Substitutions in a minibinder against a choloylglycine hydrolase/NAAA domain protein

The target was a choloylglycine hydrolase/NAAA C-terminal domain-containing protein from Enterobacteriaceae, possibly represented here by a single domain. The site was a mostly helical surface with adjoining loops, against which a 68-residue minibinder laid its beta strands.

Target sequence: MCTGFMYNNKPAYITKAESRVDSYLSNSYGPGKCGISPAEQGHWDMECQRHSGKLVLKYAVYPADKAPYAVATDYYLVAVNDEAKKSATMGLMRYLKIDTGVQKG

Starting binder sequence: LPNVEVLEYEDELLVDVEFIGVKSYNEVLRLVRETRRELERKYGRPLGFSHYDKDDRVIVFLIVRKPQ

Here is the predicted structure of the unmutated complex.
Amino acid sequence: MCTGFMYNNKPAYITKAESRVDSYLSNSYGPGKCGISPAEQGHWDMECQRHSGKLVLKYAVYPADKAPYAVATDYYLVAVNDEAKKSATMGLMRYLKIDTGVQKG
Amino acid sequence: LPNVEVLEYEDELLVDVEFIGVKSYNEVLRLVRETRRELERKYGRPLGFSHYDKDDRVIVFLIVRKPQ
């Protein structure tokens, strides 16, 4: 069976991650949109916009077995830009245990 | 069927329940009230409670102390 060169099939854990980030982030930052797309190295990129698009938060989403620490979810989140790193300690986002890029762990 | 997550932070649990296909404000209010009642029965008295609705989705959050 030949697999396609472009996957349109989004794994369930990606959908869960998108829903939770959108909901938890909105609790602290207000409403907005999140978009998600596959990345070349097998992870997924998530970009969330808040404050009418003036605030952009970027996350990378991996399956839980790629996490360098134990996670309770089937996904593992990395904050990619400074605004996403700041979000990791805000309100409900704390429960997601987002990786903010600490180099040695 | 709603989607349920149970997440930990220190000595607390966050329980969330997500409903999809919610069409009216009255349905949002009913789901929030009923879900809170069920979660309190299952997990005990909450440290915090909230909800969020967007489009056709409602998510209900409950924070409790971890049981001993």

All structures and effects came from computed models and comparisons between them, and none was measured. Each step altered the binder and was judged against the reference, meaning the best design so far, beginning with the starting sequence.

The first step combined Y to D at position 9 with L to D at position 14. Y9 had rested against target R94 and Y95, and L14 against target Y24, L92 and Y95. The variant ranked lower. D9 formed salt bridges with target R94 and K97, and D14 hydrogen-bonded to target Y24 but did not reach L92. These polar contacts apparently did not repay the loss of hydrophobic surface.

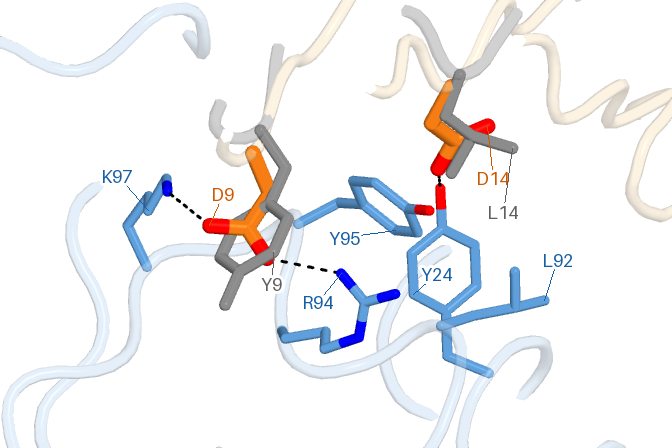
Y to D at position 9 and L to D at position 14, with old side chains in gray, new ones in orange, and target Y24, L92, R94, Y95 and K97 in blue. Each close-up shows one of several predicted models, with close polar atoms joined by dashes; the description keeps to bonds found in a majority of the models.

Next, Y to L at position 9 was paired with Y to F at position 52, where the tyrosine had lain against target S23 and S26. The result was a better predicted binder and became the reference. L9 touched target K97 as well as R94 and Y95, F52 kept both serine contacts, and the backbone of binder E8 gained a hydrogen bond to target K97. Less polar side chains may have suited these surfaces, though neither substitution was tested alone.

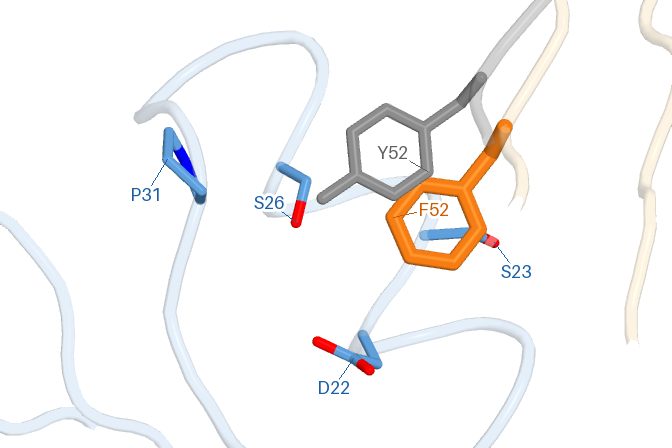
Y to F at position 52, beside target D22, S23, S26 and P31.

The third step made L to W at position 14 and E to L at position 18. L14 had sat among target Y24, L92 and Y95, while E18 had a hydrogen bond to target S19 and a salt bridge to R20. The variant ranked far lower. It could not be placed reliably on the target, perhaps because of the bulky tryptophan, the missing charge, or both.

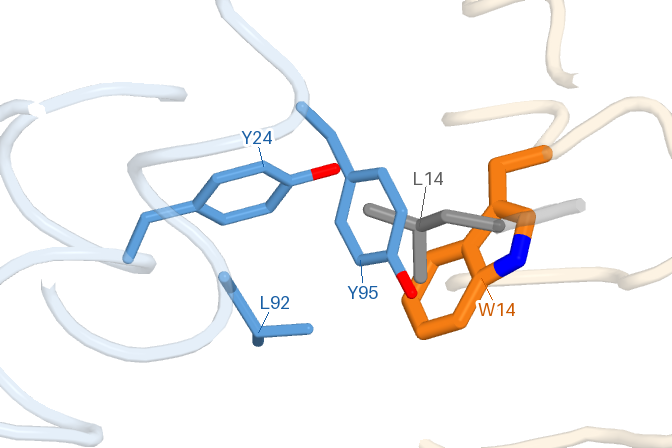
L to W at position 14, with target Y24, L92 and Y95.

E to L at position 5 replaced a glutamate that had paired with target R20 and hydrogen-bonded to target Y75. This design ranked higher and was carried forward. L5 settled against target T73, and binder I63 regained a contact with target Y95 lost in the second step. A nonpolar contact seemed more useful here than another charge near R20, which binder D16 and E18 already engaged.

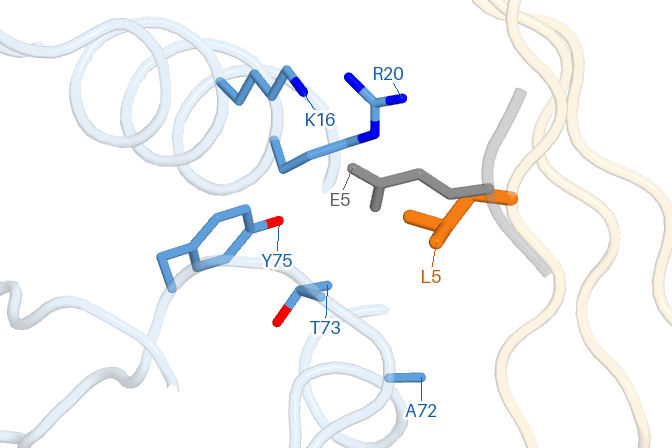
E to L at position 5, near target R20, T73 and Y75.

D to T at position 16 changed a residue with a salt bridge to target R20 and a hydrogen bond to target Y24. It gave a far poorer predicted binder. T16 kept the hydrogen bond and still touched R20, which pointed to the lost charge as the likely cause.

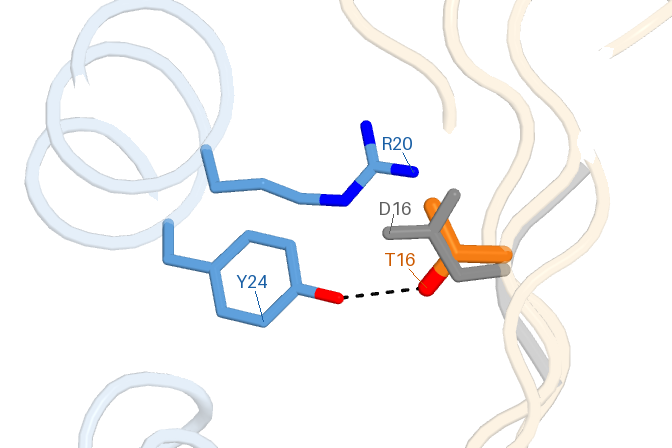
D to T at position 16, with target R20 and Y24.

The sixth step was L to F at position 7, whose leucine had contacted target Y24 and Y95. The design ranked far below the reference. F7 kept both tyrosines and also reached target A72, T73 and L96, but binder L5 lost its contact with T73. The ring may have crowded its neighbour, so touching more of the target brought no benefit.

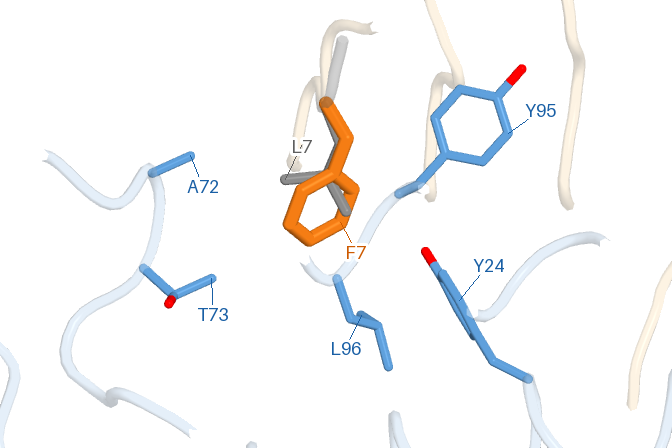
L to F at position 7, among target Y24, A72, T73, Y95 and L96.

F to Y at position 61 added a hydroxyl to a ring lying against target Y24 and L92. The ranking was essentially unchanged, and the reference kept F61. Y61 preserved those contacts and hydrogen-bonded to target S23, a gain possibly offset by the cost of stripping water from the hydroxyl.

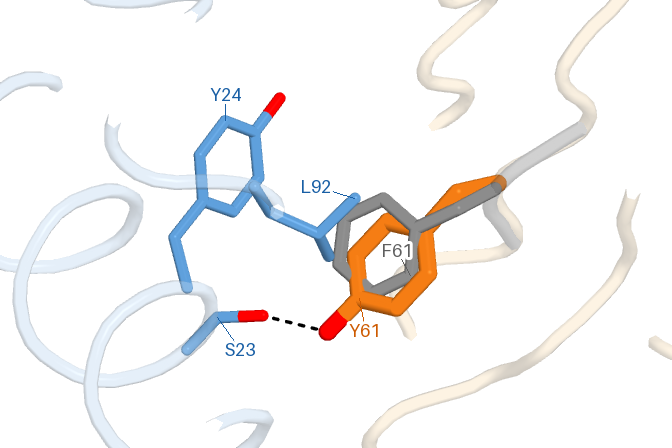
F to Y at position 61, with target S23, Y24 and L92.

L to D at position 7 was then combined with L to E at position 9. Between them, these leucines had covered target Y24, R94 and Y95. The variant was a much poorer predicted binder. D7 formed a salt bridge with target R94 and still touched Y95, but E9 found no lasting partner, and the binder's backbone bond to target K97 disappeared. As in the first step, acids seemed a poor exchange for nonpolar cover, despite the basic residues nearby.

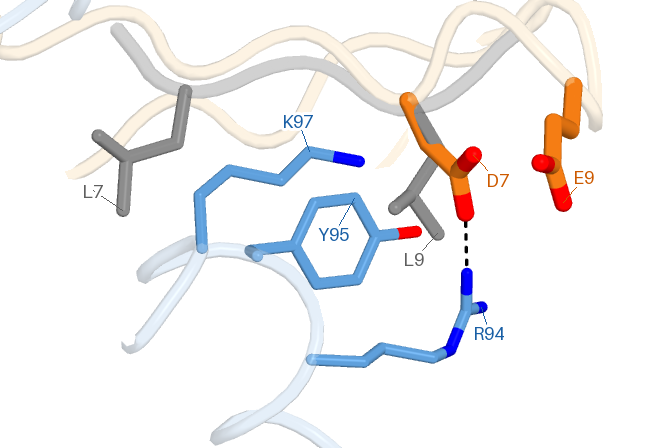
L to D at position 7 and L to E at position 9, with the old binder laid onto the new pose near target R94, Y95 and K97.

L to A at position 5 shortened the side chain that had met target T73. The design ranked lower. A5 only grazed target R20 and was presumably too short to reach the threonine.

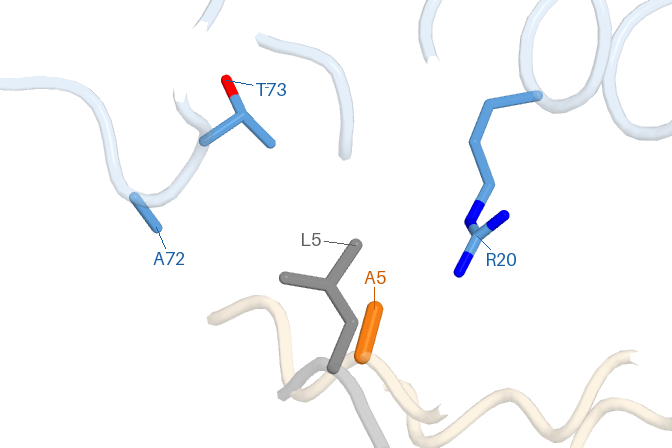
L to A at position 5, with target R20, A72 and T73.

E to G at position 8 removed the side chain of a residue whose backbone had hydrogen-bonded to target K97. The variant ranked about level with the reference and was not adopted. Glycine made the same bond, suggesting that the glutamate side chain had contributed little.

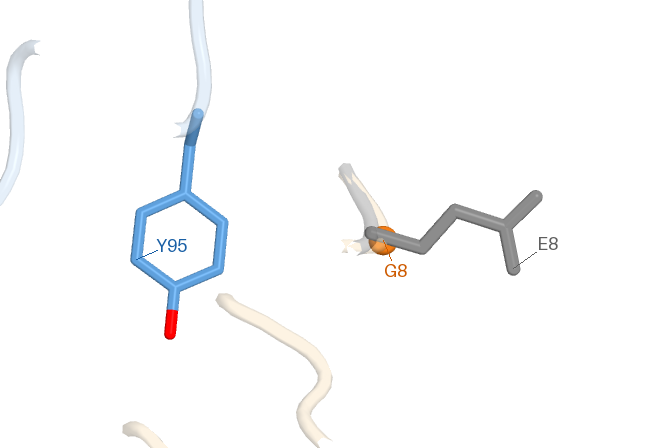
E to G at position 8, near target Y95.

In the eleventh step, D to I at position 16 replaced the aspartate that had linked target R20 and Y24. A far poorer predicted binder resulted, with no dependable placement on the target. Isoleucine could supply neither the salt bridge nor the side-chain hydrogen bond, which probably explained the result.

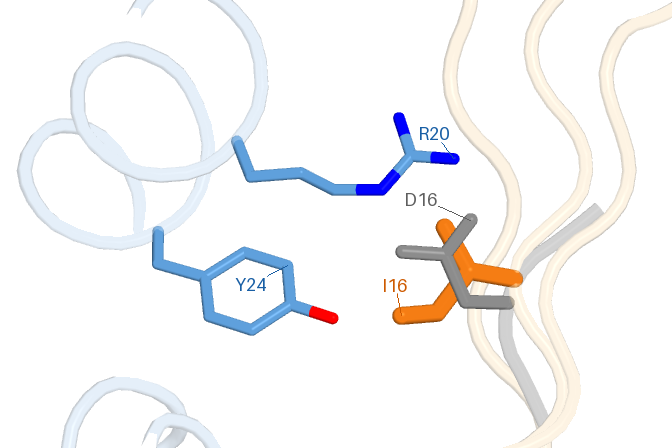
D to I at position 16, with target R20 and Y24.

I to H at position 63 altered a residue that had leaned on target Y95. This design ranked much lower. H63 touched target L92 instead, and its polar ring may have been ill suited to this hydrophobic patch.

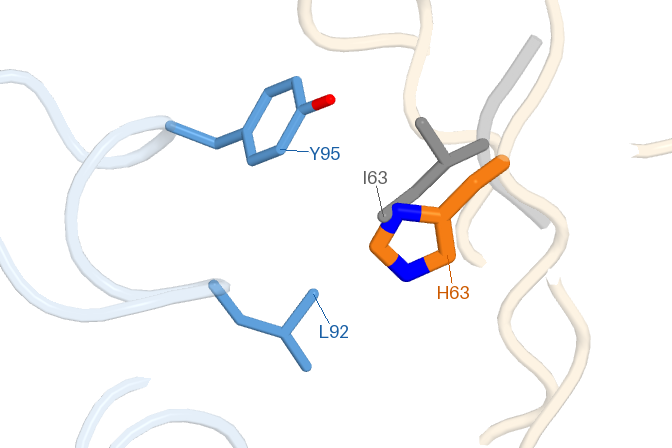
I to H at position 63, beside target L92 and Y95.

The next step joined L to A at position 14 with D to L at position 16. L14 had contacted target Y24, L92 and Y95, and D16 had held target R20 and Y24. The pair ranked far lower. The binder sat differently on the target, with A14 touching only Y95 and L16 lying against Y24 and Y95. Losing both bulk and a charged anchor plausibly let the strands shift.

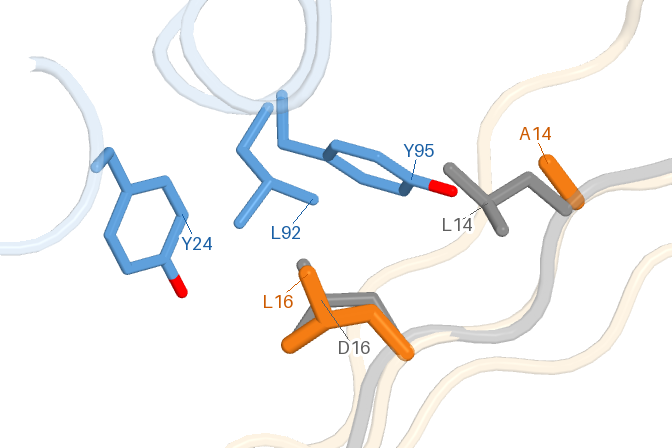
L to A at position 14 and D to L at position 16, with the old binder laid onto the new pose near target Y24, L92 and Y95.

F to M at position 61 exchanged the ring beside target Y24 and L92 for a flexible, unbranched side chain. The design was a better predicted binder and became the reference. M61 touched only Y24, so the contacts did not explain the gain, although methionine may have fitted more easily against the tyrosine.

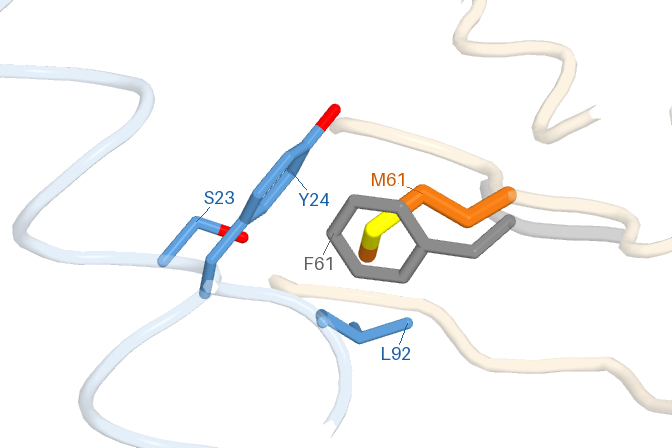
F to M at position 61, with target S23, Y24 and L92.

E to Y at position 12 and K to Y at position 54 followed together. E12 had hydrogen-bonded to target Y95, and K54 had formed a salt bridge with target D22 and a hydrogen bond to the backbone of target G32. The variant ranked far lower, and its position on the target was uncertain. These polar links may have fixed the binder's orientation, but their separate contributions were not resolved.

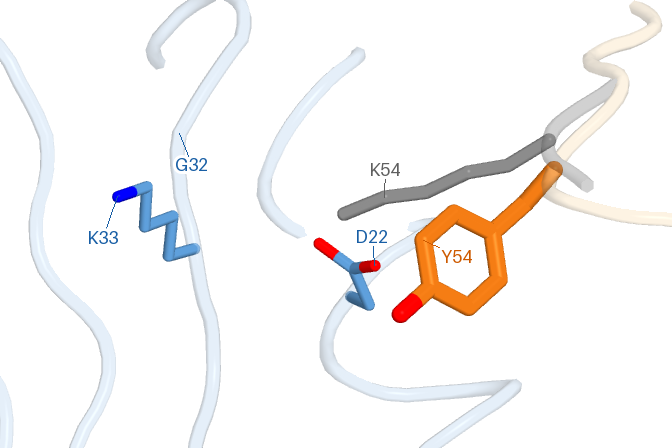
K to Y at position 54, with the variant laid onto the earlier pose near target D22, G32 and K33.

L to A at position 5 was repeated with M61 now present, again trimming the leucine that met target T73. This time the design ranked far lower. A5 made no persistent contact, binder L7 lost target Y24, and binder F52 lost target S26. The leucine therefore seemed to help seat the wider interface.

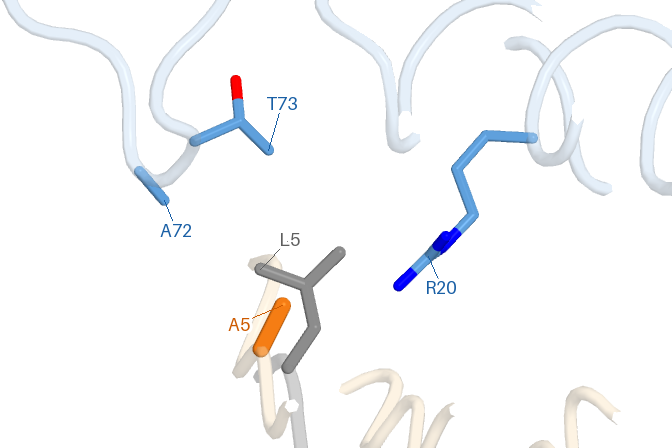
L to A at position 5, shown with target R20, A72 and T73.

R to N at position 45 changed a loop residue that had no regular contact with the target. The variant was a poorer predicted binder. N45 likewise had no partner, yet hydrogen bonds from binder E18 to target S19 and from binder K54 to target G32 were lost, as was the contact of binder F52 with target S26. Any effect was presumably indirect.

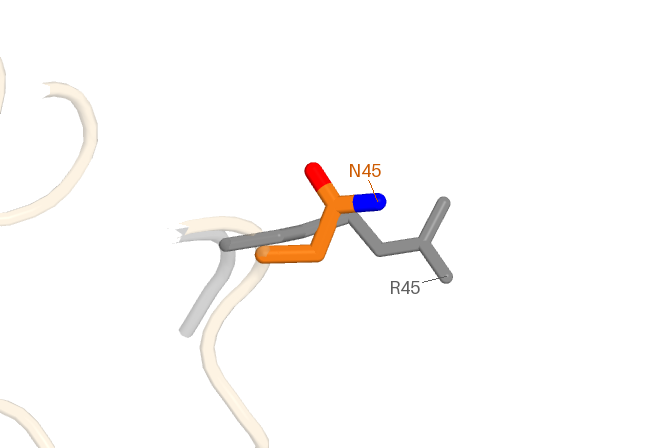
R to N at position 45, with no target residue close enough to be drawn.

E to R at position 18 reversed the charge of the residue that had engaged target S19 and R20. The design ranked lower. R18 merely brushed target T15, K16 and R20, and the hydrogen bond and salt bridge were gone. Repulsion from this basic stretch of the target was the likely reason.

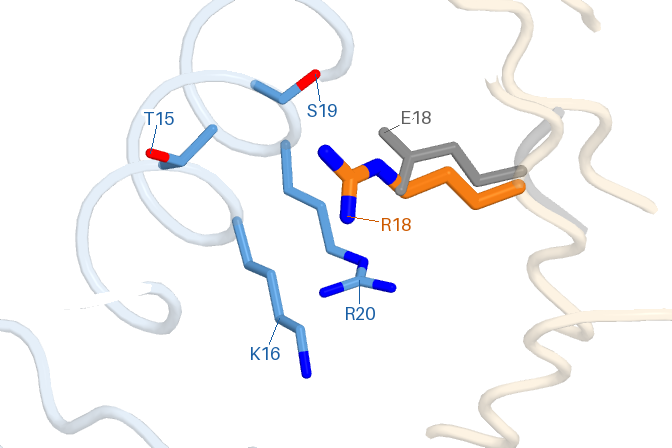
E to R at position 18, near target T15, K16, S19 and R20.

The best design overall came from the fourteenth step. It carried E to L at position 5, Y to L at position 9, Y to F at position 52 and F to M at position 61. It ranked far higher than the starting binder, and its interface was predicted with confidence.

Final binder sequence: LPNVLVLELEDELLVDVEFIGVKSYNEVLRLVRETRRELERKYGRPLGFSHFDKDDRVIVMLIVRKPQ

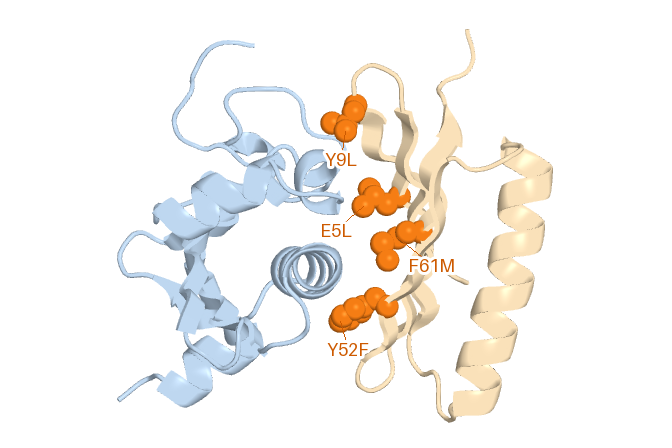
The final complex, with the target in pale blue, the binder in pale orange, and side chains that differ from the start as orange spheres.

Overall, the predictions favored a hydrophobic patch over target Y24 and Y95, supported by specific charge pairs. The patch comprised binder L7, L9, L14, M61 and I63, with L5 extending it to target T73. Medium-sized nonpolar side chains suited it best, although position 61 also accommodated aromatic rings. Acids were preferred at binder positions 16 and 18, facing target R20, and every variant lacking D16 ranked far lower. The best design also had F52 against target D22, S23 and S26, K54 paired with target D22, and E12 bonded to target Y95, though these were tested only in double substitutions. Position 8 appeared to need only its backbone. The predictions disfavored alanine at position 5, phenylalanine at 7, arginine at 18, asparagine at 45 and histidine at 63, along with paired substitutions that resized L14 or put acids into the hydrophobic patch, even when those acids formed new salt bridges.